The target was the RNA polymerase Rpb5 N-terminal domain-containing protein from Poaceae.

Target sequence: MNQFAPQQSSLAMDSGESSAASNAAHAAMAVDYAPEVAGCVSSMVDLGGAAGVESQRLFLARRTALEMLRDRGYSVPEDEIARTLPEFRAWWSETPEIERLSFSTTLASDESNKVRIVFCPPEPVKIAAIREVYVRIKEENLSCLILILQSKITARARESIKEMFKFKVDVFQVSFL

Starting minibinder sequence: MRFRVNLLTLDENGRERSYAASVDAESFEEVIRVIREELRRRRLRLREIAIDYEGRYRSVPID

A model of the two together, with the target as the first chain:
């Protein structure tokens, strides 16, 4: 028998609920001898504070944007939408660089129609930040940009978006997604 | 075996607390049991857990 199918099967991360029976009675019978190491937590690190709130906001906003793209007919891998908060945090905490949140895809019905999601850093968004986004995406032949802000944007920066980008730009605040 | 996990918990005040942890155990069931006991000692309730298996994190049902 498999050693319990290394675990896609019944403990499947799909849904399920009930846990398998345990072996507490067996352990009780071995009381007189120094217990072997039973399972233990060897380390536990708090990821909380401001970093925890930020990562939750980024997670929610990114998933909402991806769901919106899917609803608009863009090709979005289900794994990107199905990721849970703990899974996102594990992935994000390894290298918390804003560029990793970016995502590009095309309409399922028209591969020439491209969209990209771009997150801005937490600093206030001024014209220079908009120029940096433009330089980053200018060689990508986009039909639409989804720009997600973590902070305020100046009126001049907002105007520069209209002047700089030749395609639709949807601007969202991270906290509204 | 050593499992890496990421936890979403609630403290006594209903505030979210997230942790990265390592657990020495022989099965996912044992990981969950050990984590629940450790969280109880810290007065935390488990909301979600993602367990690293073969280099990827996957959520495991809790109940």
């Amino acid at each position: 028998m498999n050693q319990f199918a290394p675990q896609q099967s019944s403990l499947a991360m799909d849904s399920g609920e009930s846990s398998a029976a345990s072996n507490a009675a067996h352990a009780a019978m071995a009381v007189d001898y120094a217990p072997e190491v039973a399972g233990c937590v060897s380390s536990m690190v708090d990821l909380g504070g401001a970093a925890g709130v930020e990562s939750q906001r980024l997670f929610l906003a990114r998933r909402t944007a991806l769901e919106m793209l899917r609803d608009r007919g863009y090709s979005v891998p289900e794994d990107e939408i199905a990721r849970t908060l703990p899974e996102f945090r594990a992935w994000w905490s390894e290298t918390p660089e804003i560029e990793r949140l970016s995502f590009s895809t095309t309409l399922a019905s028209d591969e020439s129609n491209k969209v990209r999601i771009v997150f801005c850093p937490p600093e206030p968004v001024k014209i220079a930040a908009i120029r940096e986004v433009y330089v980053r995406i200018k060689e990508e032949n986009l039909s639409c940009l989804i720009l997600i802000l973590q902070s305020k944007i100046t009126a001049r920066a907002r105007e520069s978006i209209k002047e700089m980008f030749k395609f639709k730009v949807d601007v969202f605040q991270v906290s509204f997604l | 075996m050593r499992f890496r996990v990421n936890l979403l918990t609630l403290d006594e005040n209903g505030r979210e607390r997230s942790y990265a942890a390592s657990v020495d155990a022989e099965s996912f069931e044992e990981v969950i049991r050990v984590i629940r006991e450790e969280l109880r000692r810290r007065r935390l309730r488990l909301r979600e857990i993602a367990i690293d298996y073969e280099g990827r994190y996957r959520s495991v049902p809790i109940d």

All structures and binding effects described here came from computational prediction, and none was measured.

The first mutant, A20L, was predicted to be harmful. In the starting design, A20 on the binder's second strand paired through backbone hydrogen bonds with target V45 and rested against target L47. With leucine there, the binder could not be placed reliably, possibly because the larger side chain had too little room beside the paired strands. The starting design remained the incumbent.

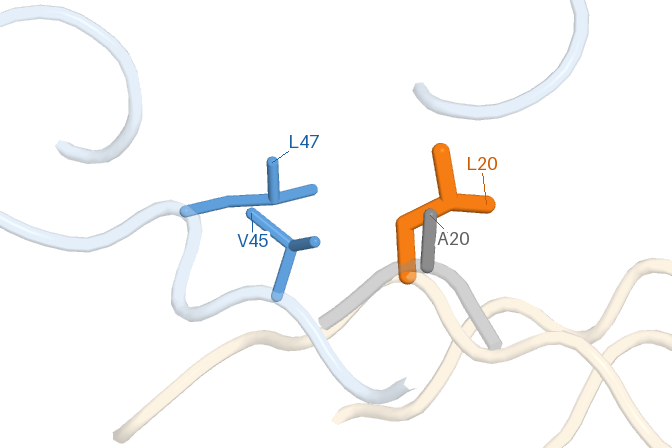
A20L near target V45 and L47, with the old side chain in gray, the new one in orange and target residues in blue. Only one of the repeated predictions is pictured each time, with dashes for its possible hydrogen bonds; the text follows the consensus of the predictions, so the two can differ.

Y19F/Y57V was predicted to be helpful and became the incumbent. On the second strand, F19 lay against target M44, V45 and D46 as tyrosine had, suggesting that the ring sufficed without its hydroxyl. On the fourth strand, V57 kept the contacts with target E87 and A90. The pose shifted: binder N6 reached target R89, binder E48 met target T84, and binder D52 came near the like-charged target E94. Binder S59 lost its hydrogen bond to target T84 and its backbone bond to target E87. Neither edit could be credited alone.

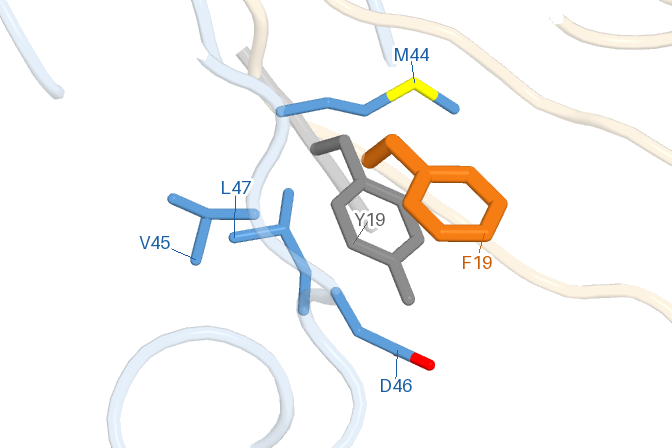
Y19F beside target M44, V45, D46 and L47.

For S18A/E30N, the prediction was strongly harmful. Binder S18, on the second strand, had paired with the backbone of target L47 and hydrogen-bonded to target R89, while E30 on the binder's helix had bonded to the backbone of target G39. Alanine lacks the hydroxyl and asparagine is shorter than glutamate, but the mutant gave no dependable complex in which to tell their effects apart.

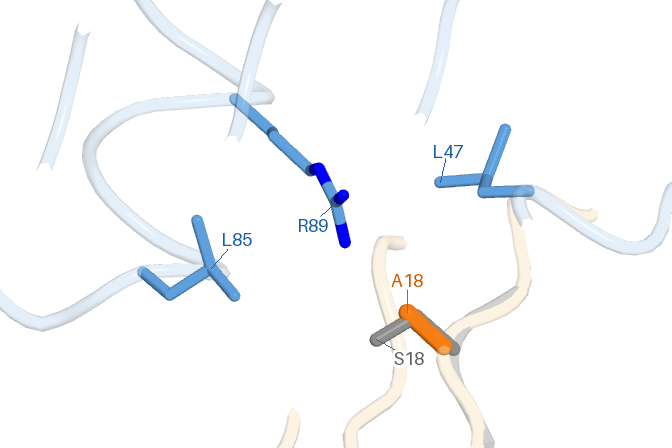
S18A laid onto the earlier design's pose, with target L47, L85 and R89.

L8E/D52V was also predicted to be harmful, though less severely. On the binder's first strand, L8 had only grazed target P86, whereas E8 leaned on it and formed a salt bridge with target R89. On the third strand, V52 removed the like-charge pairing with target E94 and contacted target A90. These changes looked favorable and did not explain the result. The cost could have come from either edit.

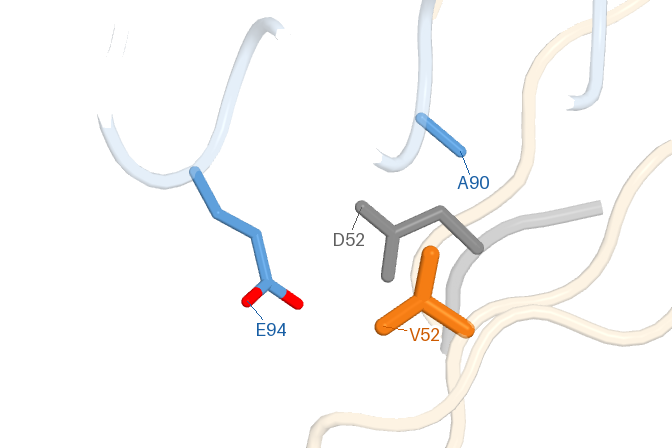
D52V with target A90 and E94.

The single edit E48S was predicted to be very harmful. E48, on the binder's third strand, had lain against target T84 and P86, where a loop leads into a helix. The mutant had no well-defined binding position. Serine may have been too short to cover this patch, although the loss of charge could also have mattered.

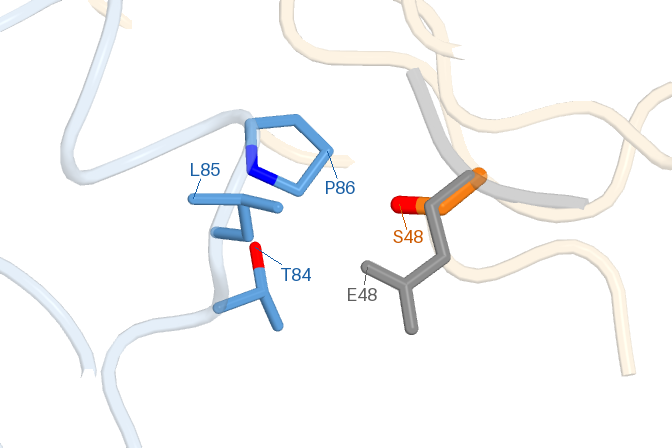
E48S laid onto the earlier design's pose, near target T84, L85 and P86.

R4Q/A25G was predicted to be highly harmful as well. R4, on the binder's first strand, had only brushed target S93 and E94, and A25, on the second, had been marginally in touch with target A38 and G39. Such light contacts did not account for the loss of a reliable complex. Removing a positive charge near target E94, or loosening the strand with glycine, might have contributed.

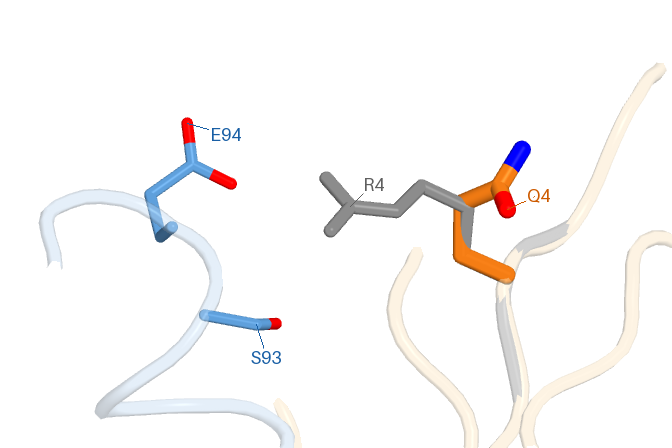
R4Q laid onto the earlier design's pose, with target S93 and E94.

A strongly harmful effect was predicted for A25Y/S59Y. The mutant put large rings in place of binder A25, at the edge of the interface, and binder S59, which had touched and hydrogen-bonded to target E87 from the fourth strand. Its placement on the target was uncertain. Crowding was a plausible cause, but could not be assigned to either position.

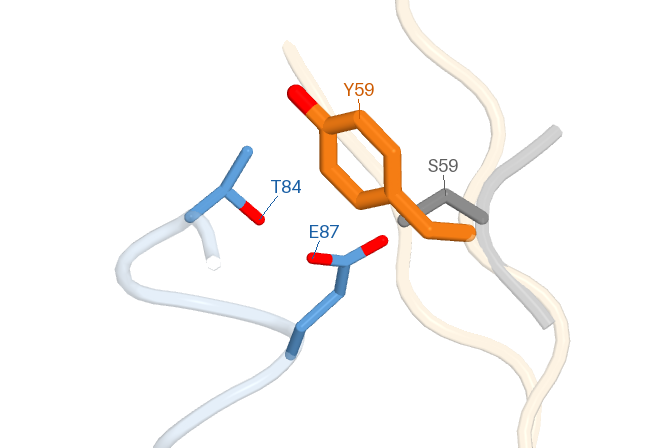
S59Y laid onto the earlier design's pose, beside target T84 and E87.

A25E alone was predicted to be harmless, though it offered no gain and was not kept. The glutamate reached target C40, and binder S22 exchanged one hydrogen bond to target S43 for another involving the backbone. Binder E30 lost its contact and hydrogen bond with target G39. Position 25 could thus take a longer side chain, and the link from E30 appeared dispensable in this setting.

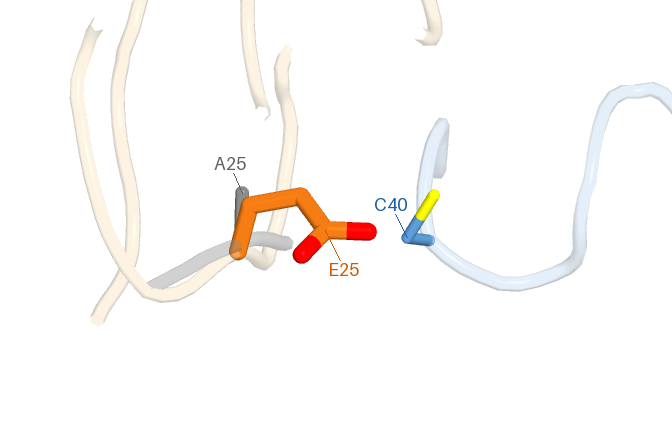
A25E near target C40, with the old binder laid onto the new pose.

D52A was predicted to be very helpful, and this mutant became the incumbent. Binder D52 had held a negative charge close to target E94, whereas alanine nestled against both A90 and E94 on the target helix. Binder Y53 and E54 gained backbone hydrogen bonds to target E94, and binder V23 met target V41. Binder S18 lost its hydrogen bond to target R89, and binder V57 its contact with target A90. The likely explanation was that alanine relieved the repulsion while being small enough to let the strand approach the helix.

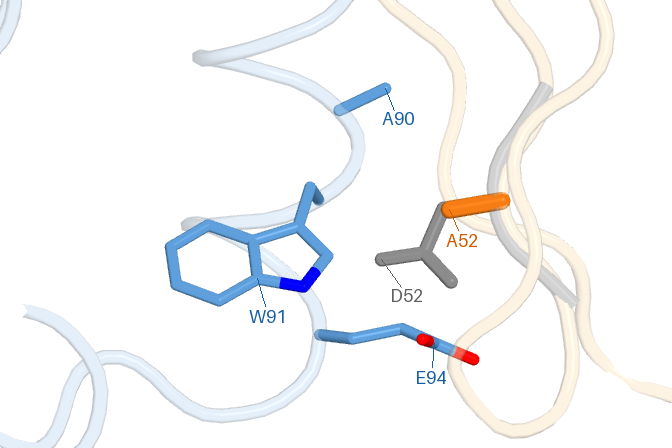
D52A with target A90, W91 and E94, the old binder laid onto the new pose.

R33A was predicted to be harmless. Neither arginine nor alanine at this position on the binder's helix made lasting contact with the target, consistent with a site outside the interface. The incumbent was unchanged.

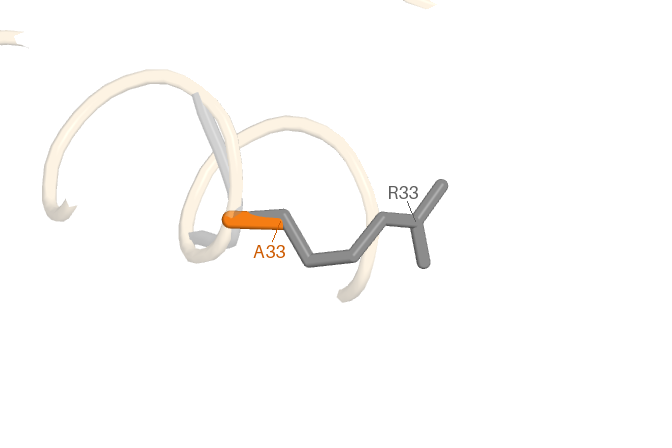
R33A with the old binder laid onto the new pose and no target residue close enough to draw.

N6V/S18E likewise came out as harmless in the prediction and was not carried forward. On the first strand, V6 touched target P86, R89 and A90 just as asparagine had. Binder E18 preserved the pairing with target L47 and added a salt bridge to target R89, and binder L8 settled against target P86. These gains may have been offset elsewhere, since binder V23 left target V41 and binder E48 lost both its hydrogen bond to target T84 and its contact with target P86.

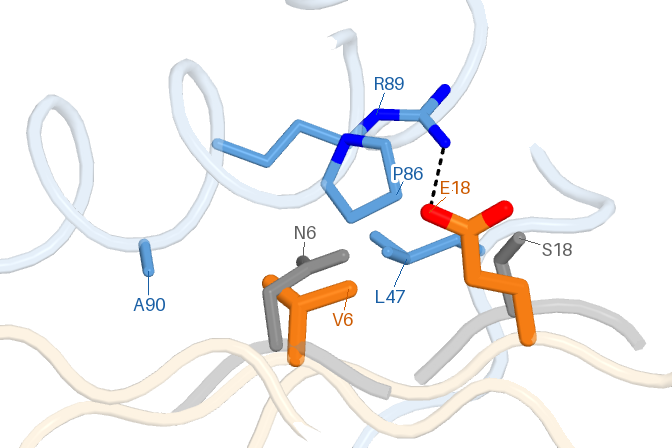
S18E and N6V among target L47, P86, R89 and A90.

A52R was predicted to be severely harmful. Although its charge complemented target E94, the arginine hydrogen-bonded to the backbone of target A90 and gave up alanine's close fit against both residues. Binder R4 and Y53 lost their interactions with target E94. New contacts from binder L8, S18 and V57 did not compensate, and binder E48 lost its bond to target T84. At position 52, small size seemed to matter more than an opposite charge.

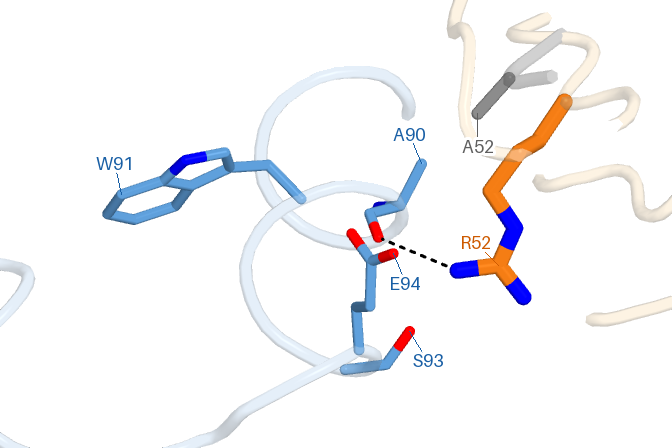
A52R beside target A90, W91, S93 and E94.

The prediction for D24L/A52L was harmful. On the binder's second strand, L24 retained the backbone pairing with target C40 and added side-chain contact there. Binder L52 touched target E94 but no longer A90. As with arginine at 52, binder S18 and V57 regained contacts while R4 and Y53 lost theirs with target E94; binder V23 also left target V41. The resemblance suggested that bulk at 52 was again unfavorable, although an effect of D24L could not be excluded.

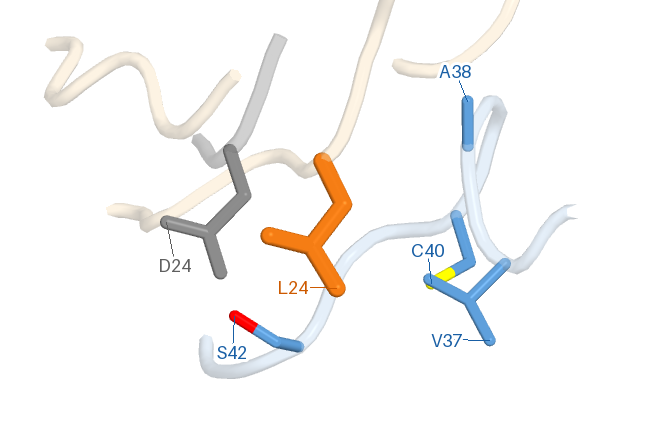
D24L with target V37, A38, C40 and S42.

On its own, N6V was predicted to be harmless and was not adopted. Valine again matched asparagine's contacts with target P86, R89 and A90, so a polar side chain seemed unnecessary here. The losses at binder V23 and E48 seen with N6V/S18E recurred, tying them to the valine and suggesting that the earlier salt bridge had added little.

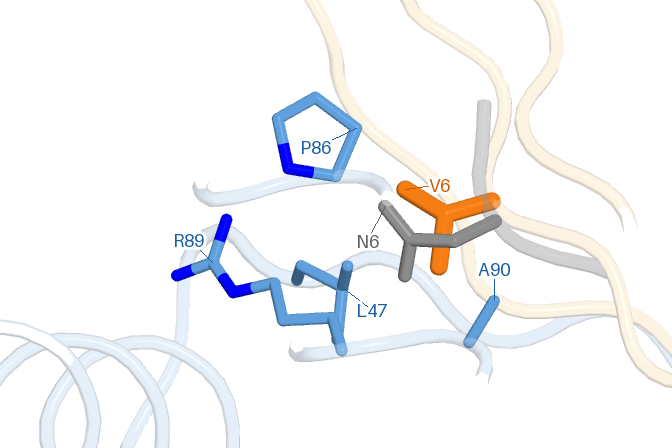
N6V near target L47, P86, R89 and A90.

L8Q/S18E was another mutant predicted to be harmless, leaving the incumbent in place. Binder Q8 made fuller contact with target P86 than leucine had, and binder E18 again formed a salt bridge with target R89 while staying paired with target L47. Binder L39 reached target M44, but binder N6 withdrew from target R89 and A90, and binder V23 from target V41. Once more, the salt bridge came with no net predicted benefit.

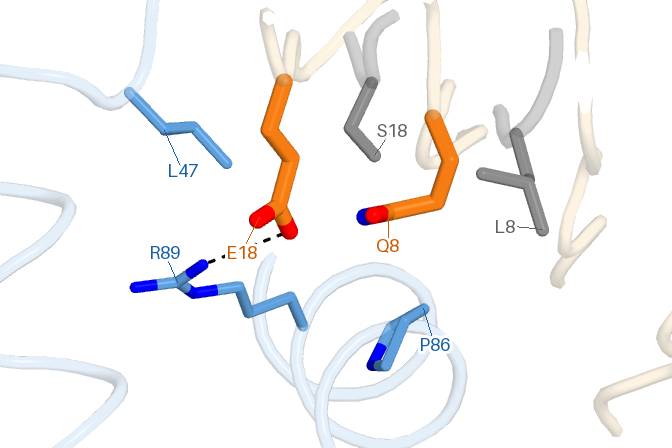
S18E and L8Q with target L47, P86 and R89.

E37R was predicted to be harmless despite reversing a charge on the binder's helix. The glutamate had no persistent target contact, whereas arginine hydrogen-bonded to the backbone of target G39. The pose shifted, and binder S22 gained a backbone hydrogen bond to target S43. An added bond to an exposed loop may have been worth little in competition with water, and the edit was not kept.

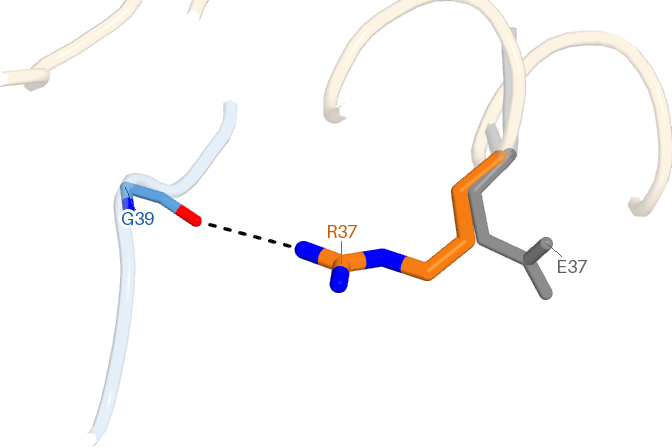
E37R near target G39, with the old binder laid onto the new pose.

For Y53H, too, the predicted effect was harmless, and the incumbent stood. Y53, on the binder's third strand, had made a backbone hydrogen bond to target E94, which histidine only skimmed. That individual bond therefore appeared not to be essential.

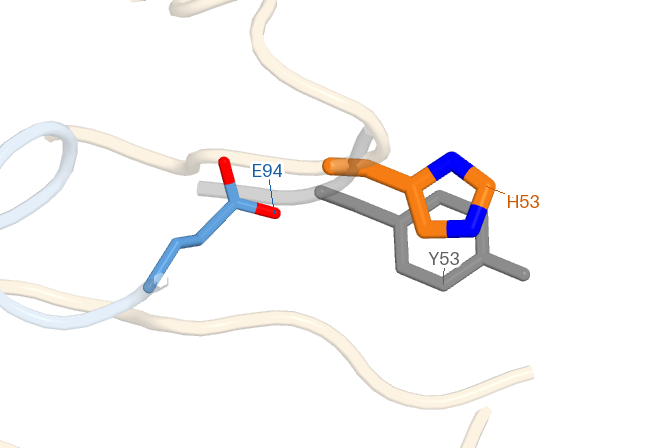
Y53H beside target E94.

R56L was predicted to be strongly harmful. R56, on the binder's fourth strand, had made only glancing contact with target E94, yet the mutant could not be positioned with any certainty. Direct contacts did not explain this. The arginine may have supplied longer-range attraction to the acidic target helix or supported the binder's own fold.

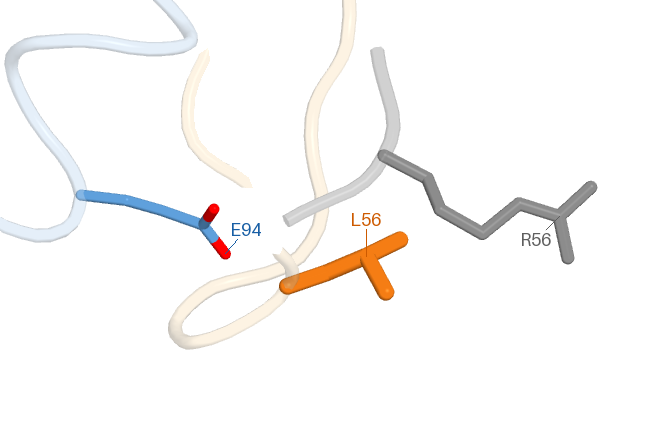
R56L laid onto the earlier design's pose, with target E94.

The best design overall carried Y19F/D52A/Y57V. It was predicted to bind far better than the starting design, with a confidently modelled interface.

Final sequence: MRFRVNLLTLDENGRERSFAASVDAESFEEVIRVIREELRRRRLRLREIAIAYEGRVRSVPID

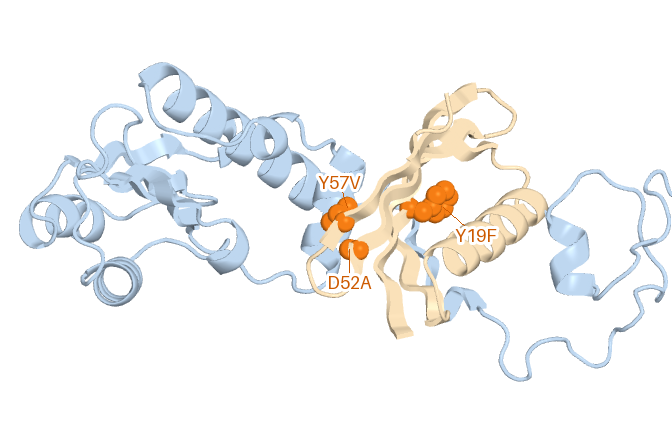
The final complex, with the target in pale blue, the binder in pale orange and side chains that differ from the start as orange spheres.

Taken together, the predictions favored a binder that engaged both a strand and a helix of the target. Along the strand, binder S18, A20, S22 and D24 paired through their backbones with target L47, V45, S43, S42 and C40. Alanine was preferred to leucine at 20, and a ring at 19 covered target M44, V45 and D46 without needing a hydroxyl. Binder R17 formed a salt bridge with target D46, and binder V34, E38 and R42 flanked the target strand, though these positions were never varied.

At the target helix, the clearest preference was for a small, uncharged residue at binder position 52, against target A90 and E94. Aspartate and arginine were much poorer than alanine, and valine and leucine appeared only in double mutants predicted to be harmful. The predictions also favored keeping binder E48 beside target T84 and P86, and binder R56 near target E94. Valine served at 57, and either asparagine or valine at 6. Retaining binder R4 and S59 was prudent, although the evidence came only from paired edits. Additional polar contacts with target R89 or G39 brought no predicted gain. The main features to avoid were bulk at 20 and 52, a negative charge facing target E94, and the loss of the long, charged side chains at 48 and 56.